Designing a minibinder against a bacterial integrase

The site on this bacterial integrase poses a problem of mixed chemistry. Its strands expose leucine and aromatic side chains, with charged residues and backbone polar groups close by. A binder has to cover the nonpolar surface without stranding the polar groups.

Target sequence: MKLNARQVETAKPKDKAYKLADGGGLYLLVNTNGSRYWRLKYRFAGKEKLLALGVYPDVSLAVAVNDG

Starting binder, 89 residues: SNEVDSASVDIEENSKYGTLIIKFKSGEVVEKQIPRDLAEDLREILSLIESNKKEAKKKFIRWYVKVKDMKLDEAYESFIHYIAIKLEQ

Here is the predicted structure of the unmutated complex.
Amino acid sequence: MKLNARQVETAKPKDKAYKLADGGGLYLLVNTNGSRYWRLKYRFAGKEKLLALGVYPDVSLAVAVNDG
Amino acid sequence: SNEVDSASVDIEENSKYGTLIIKFKSGEVVEKQIPRDLAEDLREILSLIESNKKEAKKKFIRWYVKVKDMKLDEAYESFIHYIAIKLEQ
């Protein structure tokens, strides 16, 4: 299941932090205060790793958008 | 072992493909053919990764969205980890 720009733009905070997955380990973390962070979960040497990719919208990321 | 020492992209004139060259600390070299447009994007990410991490991260996400549907092997996983380390520094 892939995210589109509308889903990312309109994501609202909830009682608990939650994730909006784009697939392949890429997701938007939506915190309770409304902050939105891009993260990548990946594997290396049999271990799960996590890469913080930046705060939306300061990092303007086009995921699942019909632009390319 | 499986740790990457360096990586580069080579794109020949008029090729529809570029080559991702992954050099491991063990001395092993793995080469991956990828579509030219993805190779060009990756070359740009590598050129930015030390000097403009914010822009490199942005371009990496766009690149990753395009490649995540391809089957990733252990060499790609090692390369992703190499990029992740560089982006976190």

All structures and outcomes here are computed predictions, with no experimental check. At the start, the binder's helix 2 lies across target Gly24, Trp38, Leu40, Leu53 and Val59, while helix 3 covers target Tyr42, Phe44, Lys49 and Leu51. Each variant is built on and compared with the parent sequence, the best design up to that point.

Variant 1. With Asn2 to Trp on the binder, predicted affinity decreases. This loop position only grazes target Phe44 with either side chain, so the large ring adds little. Elsewhere, binder Asp69 loses its salt bridge to target Lys2, and binder Lys68 leaves target Gly23 and Gly24.

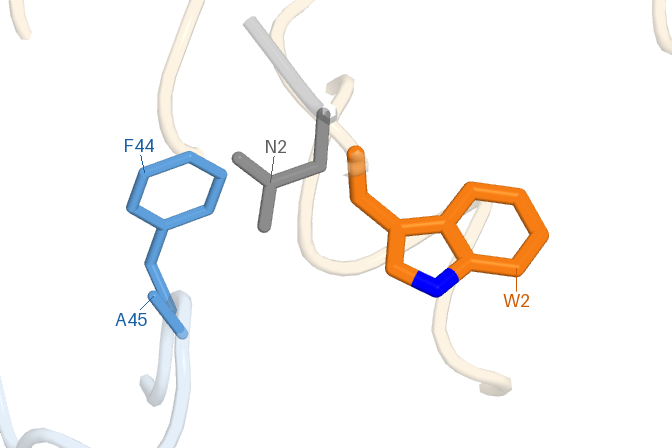
Asn2 to Trp near target Phe44 and Ala45, with the old side chain gray, the new one orange and target residues blue. Throughout, dashed lines are the polar contacts of just the one model drawn; the text goes by what most predictions agree on, which may be fewer bonds.

Variant 2. If Ile85 to Asp is made, the binder is predicted to bind better. The isoleucine in helix 3 has no lasting target contact. Aspartate hydrogen bonds to target Tyr42, rests against that ring and Phe44, and forms a salt bridge with Lys49, so its carboxylate appears well matched here. The pose shifts, and binder Lys57 trades packing on target Leu53 for a hydrogen bond to the Ala52 backbone. Asp85 enters the parent sequence.

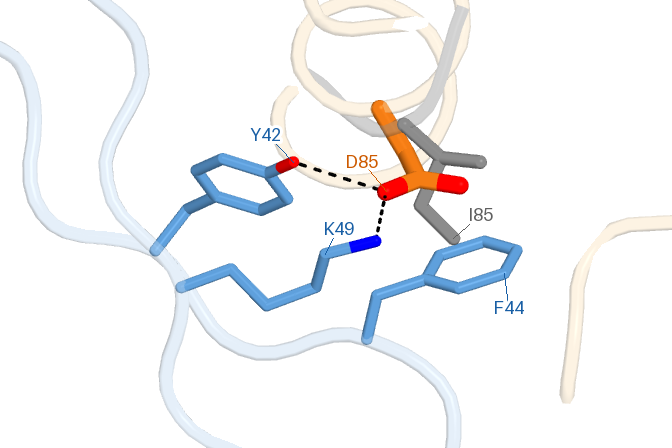
Ile85 to Asp with target Tyr42, Phe44 and Lys49, the old binder overlaid on the new pose.

Variant 3. Consider Glu3 to Tyr. Predicted affinity is sharply lowered. The loop glutamate only brushes target Ala45, whereas tyrosine lies against Phe44. However, binder Lys57 and Lys68 lose their hydrogen bonds to the backbone of target Ala52 and Asp22. The peripheral aromatic contact seems to come at the expense of helix 2.

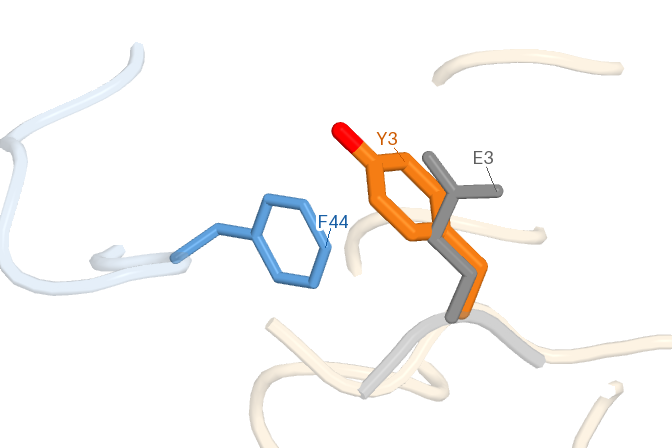
Glu3 to Tyr with target Phe44, the old binder overlaid on the new pose.

Variant 4. For Lys57 to Arg, the prediction is much worse binding. Lysine in helix 2 hydrogen bonds to the target Ala52 backbone, while arginine makes only glancing contact with Leu51, Ala52 and Leu53. Binder Lys68 also loses its backbone bond to target Asp22. Positive charge alone is apparently insufficient, perhaps because the broad guanidinium fits poorly where the compact amine sits.

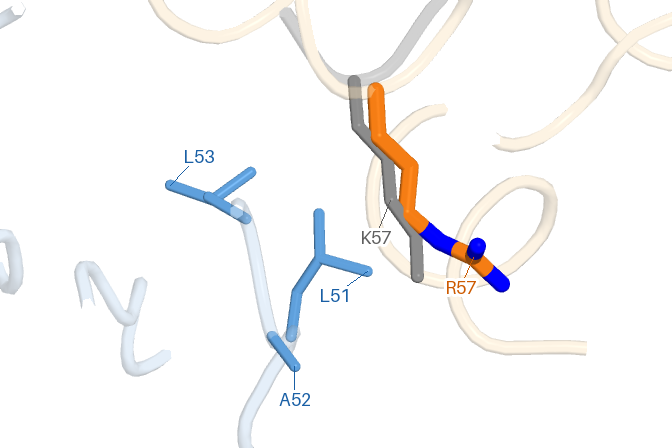
Lys57 to Arg beside target Leu51, Ala52 and Leu53.

Variant 5. With Glu3 to Phe, predicted affinity decreases greatly. Like tyrosine, phenylalanine reaches target Phe44. The pose shifts and helix 3 gains packing, but binder Lys57 and Lys68 again lose their bonds to the target backbone. Both rings give the same result, which argues against the tyrosine hydroxyl as the cause.

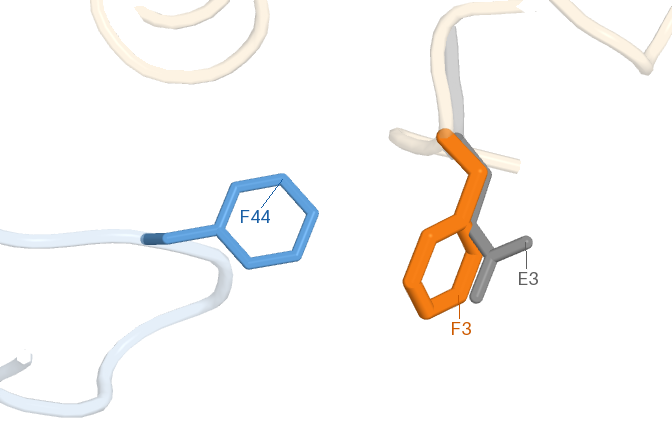
Glu3 to Phe with target Phe44, the old binder overlaid on the new pose.

Variant 6. If Tyr82 to Phe is made, the binder is expected to bind worse. Without its hydroxyl, this helix 3 ring goes from skimming target Phe44 to packing against it. Binder Tyr64 and Lys68 meanwhile lose packing on target Gly24 and Gly23, respectively. The local contacts do not explain the decline.

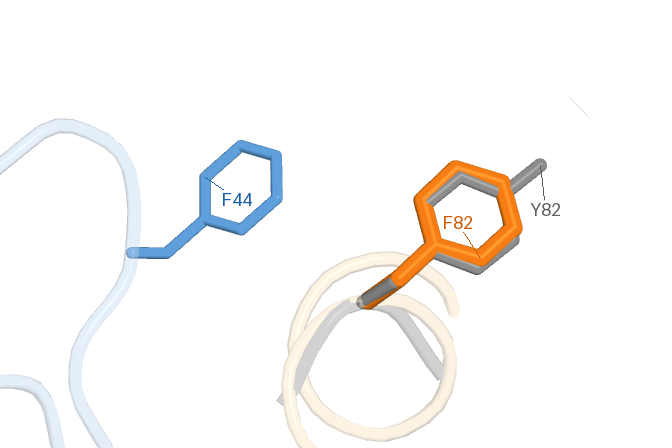
Tyr82 to Phe beside target Phe44.

Variant 7. Consider Phe60 to Ile together with Ile61 to Val. Predicted affinity falls steeply. Both helix 2 side chains shrink: position 60 keeps target Leu53 but loses Leu40, and position 61 keeps Trp38, Leu53 and Val59 but loses Leu26. The hydrophobic patch is probably underfilled, although the effects of the two replacements cannot be separated.

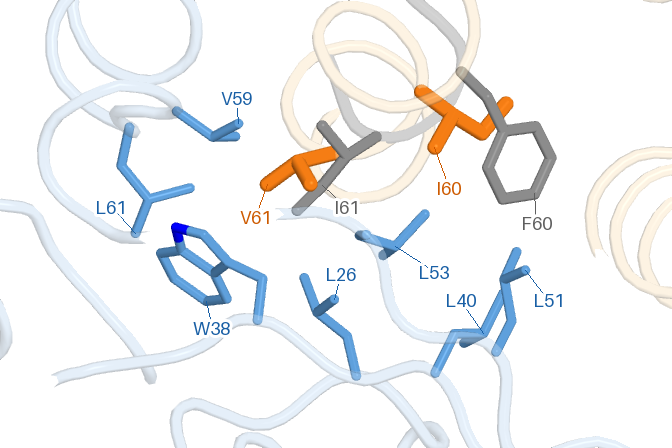
Phe60 to Ile and Ile61 to Val among target Leu26, Trp38, Leu40, Leu51, Leu53, Val59 and Leu61.

Variant 8. For Asp85 to Val, the prediction is worse binding. Valine can neither hydrogen bond to target Tyr42 nor pair with Lys49, and like the original isoleucine it finds no stable contact. The pose shifts, and binder Lys57 loses its bond to target Ala52. This supports a polar role for position 85.

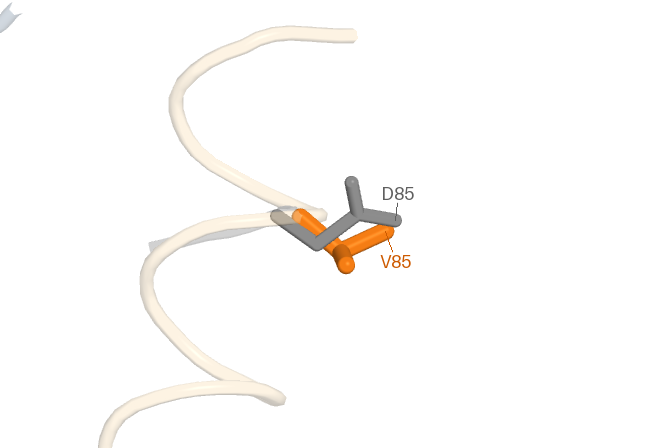
Asp85 to Val, the old binder overlaid on the new pose, with no target residue near enough to draw.

Variant 9. With Phe60 to Trp, predicted affinity decreases markedly. Phenylalanine spans target Leu40 and Leu53, but the larger indole retains only Leu53. Neighboring binder Ile61 also loses target Leu26. Shape seems to matter more here than added hydrophobic area.

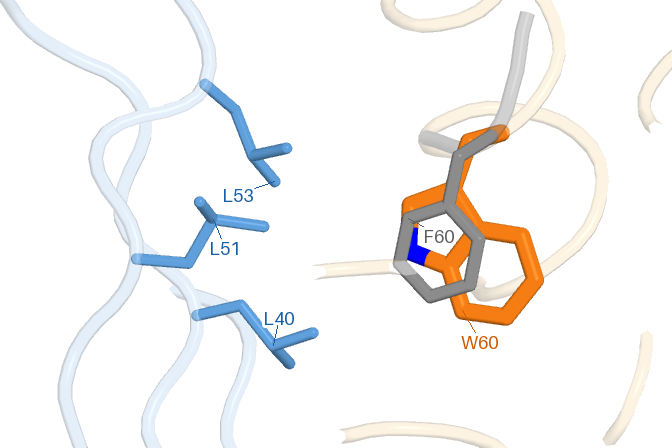
Phe60 to Trp with target Leu40, Leu51 and Leu53.

Variant 10. If Lys57 to Met is made, the binder is predicted to bind far worse. Methionine lies against target Leu53 but has no amine to donate a hydrogen bond to Ala52. The pose shifts, binder Ile61 leaves target Leu26 and Trp38, and binder Tyr64 loses its bond to the target Gly24 backbone. Lysine may help hold the whole helix in register.

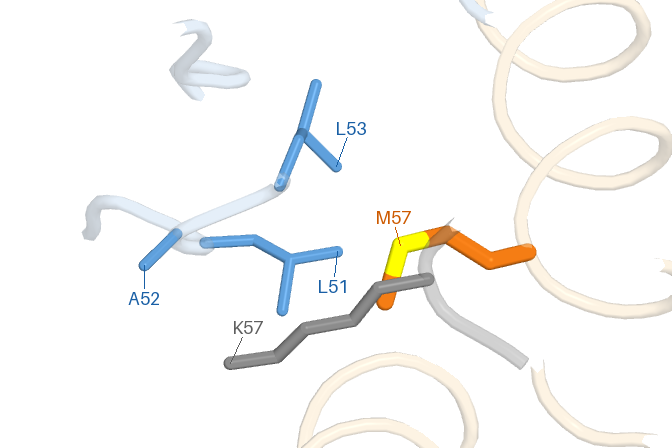
Lys57 to Met beside target Leu51, Ala52 and Leu53.

Variant 11. Consider Leu87 to Phe. Modelled affinity is lowered. Either side chain, late in helix 3, contacts target Leu51, so the ring gains no new partner. Binder Phe60 loses target Leu40, and binder Ile61 loses target Leu26 and Trp38, suggesting that the added bulk unsettles helix 2.

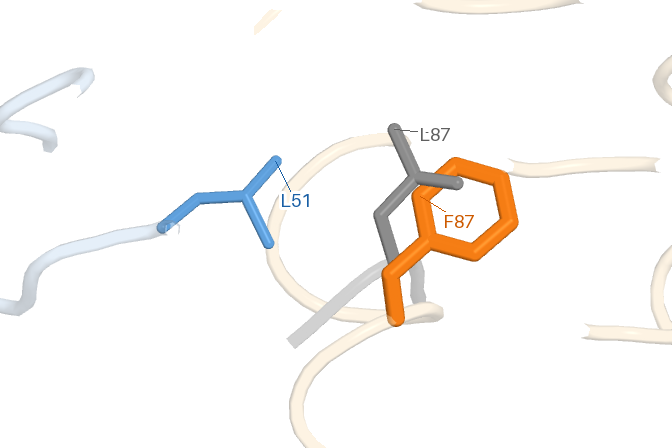
Leu87 to Phe against target Leu51.

Variant 12. For Ile61 to Phe, the prediction is better binding. The ring keeps target Leu26, Trp38 and Leu53, and exchanges Val59 for Leu61. Binder Lys68 also gains contact with target Leu26. This broad nonpolar patch probably has room that isoleucine leaves unfilled. Phe61 joins the parent sequence.

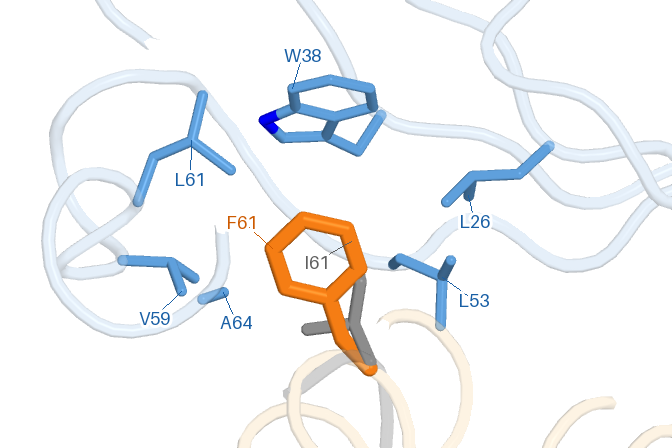
Ile61 to Phe among target Leu26, Trp38, Leu53, Val59, Leu61 and Ala64.

Variant 13. With Pro35 to Ser and His81 to Leu, predicted affinity increases. Position 35, in a binder strand, has no persistent target contact before or after. In helix 3, histidine touches target Tyr42 and Arg43 and hydrogen bonds to the Arg43 backbone, whereas leucine settles against Tyr42 and Phe44. A nonpolar side chain plausibly suits these rings, but neither replacement is tested alone. Both are carried forward.

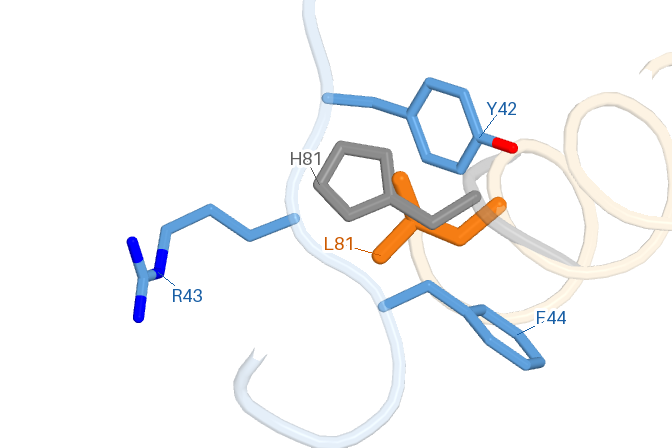
His81 to Leu with target Tyr42, Arg43 and Phe44.

Variant 14. If Lys57 to Met is made in this updated parent sequence, the binder is expected to bind far worse. Lysine here both bonds to the target Ala52 backbone and lies along Leu53. With methionine, no reliable binding pose emerges, so the intervening replacements do not appear to make the amine dispensable.

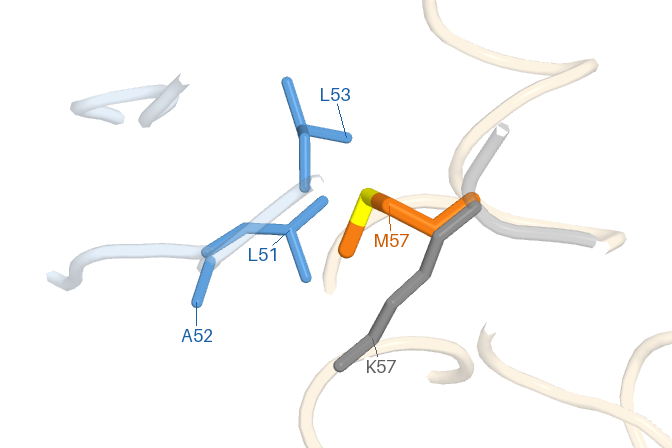
Lys57 to Met, overlaid on the earlier design's pose, beside target Leu51, Ala52 and Leu53.

Variant 15. Consider Asp85 to Ser. Predicted affinity is lowered. Serine still touches target Phe44 but loses the hydrogen bond to Tyr42 and the salt bridge to Lys49. Polarity alone seems inadequate without the reach and charge of the carboxylate.

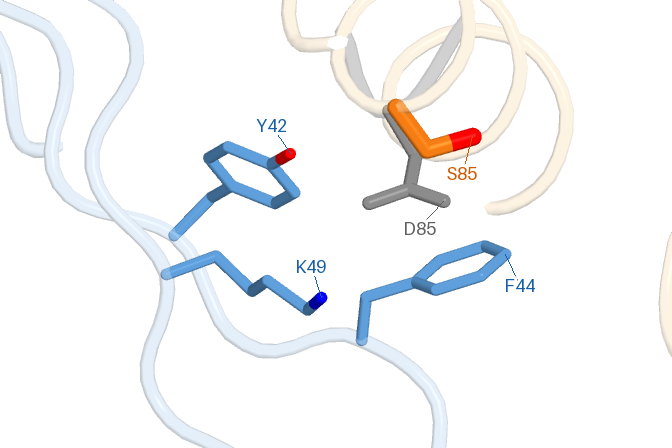
Asp85 to Ser with target Tyr42, Phe44 and Lys49.

Variant 16. For Phe61 to Ile, the prediction is worse binding. Isoleucine retains the same nonpolar partners but loses target Ser60, which the ring reaches in this parent sequence. Binder Lys58 loses its salt bridge to target Asp58, and binder Phe60 leaves target Leu51. The reversal agrees with variant 12 in favoring the larger side chain.

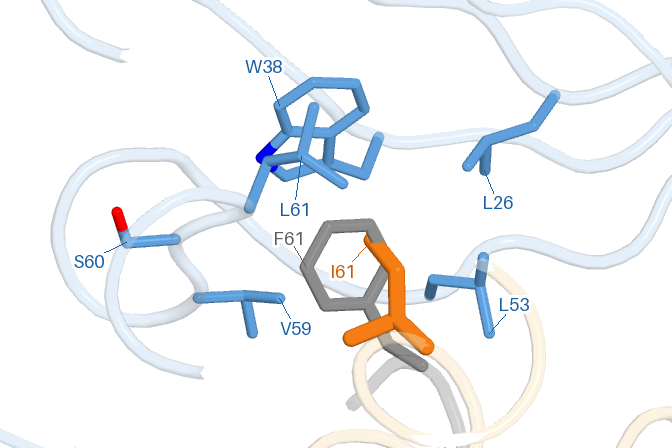
Phe61 to Ile among target Leu26, Trp38, Leu53, Val59, Ser60 and Leu61.

Variant 17. With Phe60 to Asn, predicted affinity decreases drastically. Phenylalanine covers target Leu40, Leu51 and Leu53, while the asparagine variant cannot be placed on the target with confidence. A small polar amide is probably unable to substitute for the ring among these leucines.

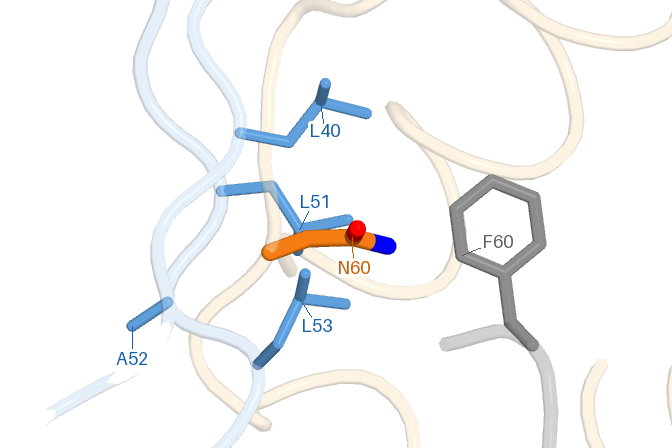
Phe60 to Asn, overlaid on the earlier design's pose, with target Leu40, Leu51, Ala52 and Leu53.

Variant 18. If Asp37 to Ser and Glu88 to Asn are made, the binder is predicted to bind about equally well. Position 37 in helix 1 makes no sustained target contact in either form. Position 88 stays against target Leu51 and exchanges its salt bridge to Lys49 for hydrogen bonds to Tyr42 and the Leu50 backbone. The trade may be even, though the paired replacement leaves this uncertain. The parent sequence is retained.

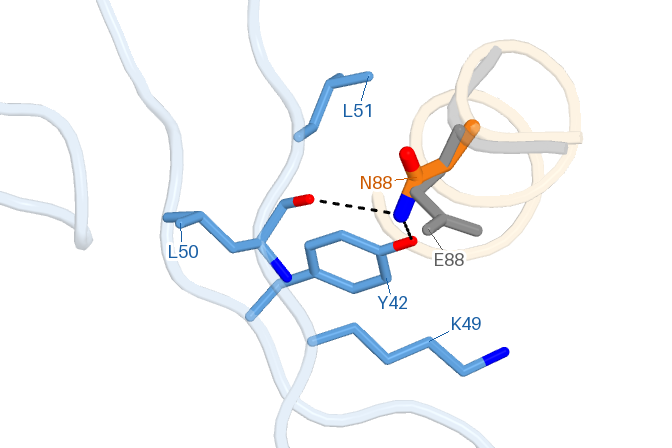
Glu88 to Asn with target Tyr42, Lys49, Leu50 and Leu51.

The best design overall is variant 13, which carries Pro35 to Ser, Ile61 to Phe, His81 to Leu and Ile85 to Asp. Its interface is modelled with confidence, and it is predicted to bind far better than the starting binder.

Final sequence: SNEVDSASVDIEENSKYGTLIIKFKSGEVVEKQISRDLAEDLREILSLIESNKKEAKKKFFRWYVKVKDMKLDEAYESFILYIADKLEQ

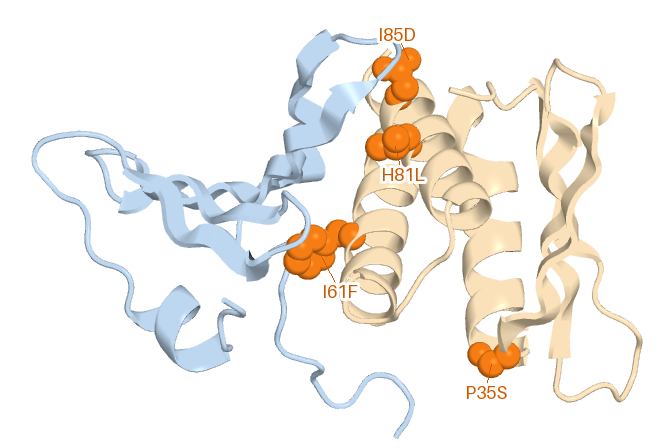
The final complex, with the target pale blue, the binder pale orange and side chains that differ from the start as orange spheres.

For this target, the predictions favor a phenylalanine pair on helix 2: binder Phe60 over target Leu40, Leu51 and Leu53, and binder Phe61 in the patch around target Leu26, Trp38 and Val59. Beside them, binder Lys57 supplies an amine to the target Ala52 backbone. Binder Tyr64 and Lys68, never themselves replaced, bond to target Gly24 and Asp22. On helix 3, the predictions favor a carboxylate at position 85 for target Tyr42 and Lys49, and leucine at 87 against target Leu51. Leucine at 81 and a neutral amide at 88 both appear acceptable, though each is seen only alongside another replacement.

The predictions disfavor arginine or methionine at binder position 57, tryptophan or smaller side chains at 60, and the uncharged residues tried at 85. They also disfavor new aromatic rings at 2, 3 or 87 and loss of the hydroxyl at 82, all of which coincide with lost contacts along helix 2.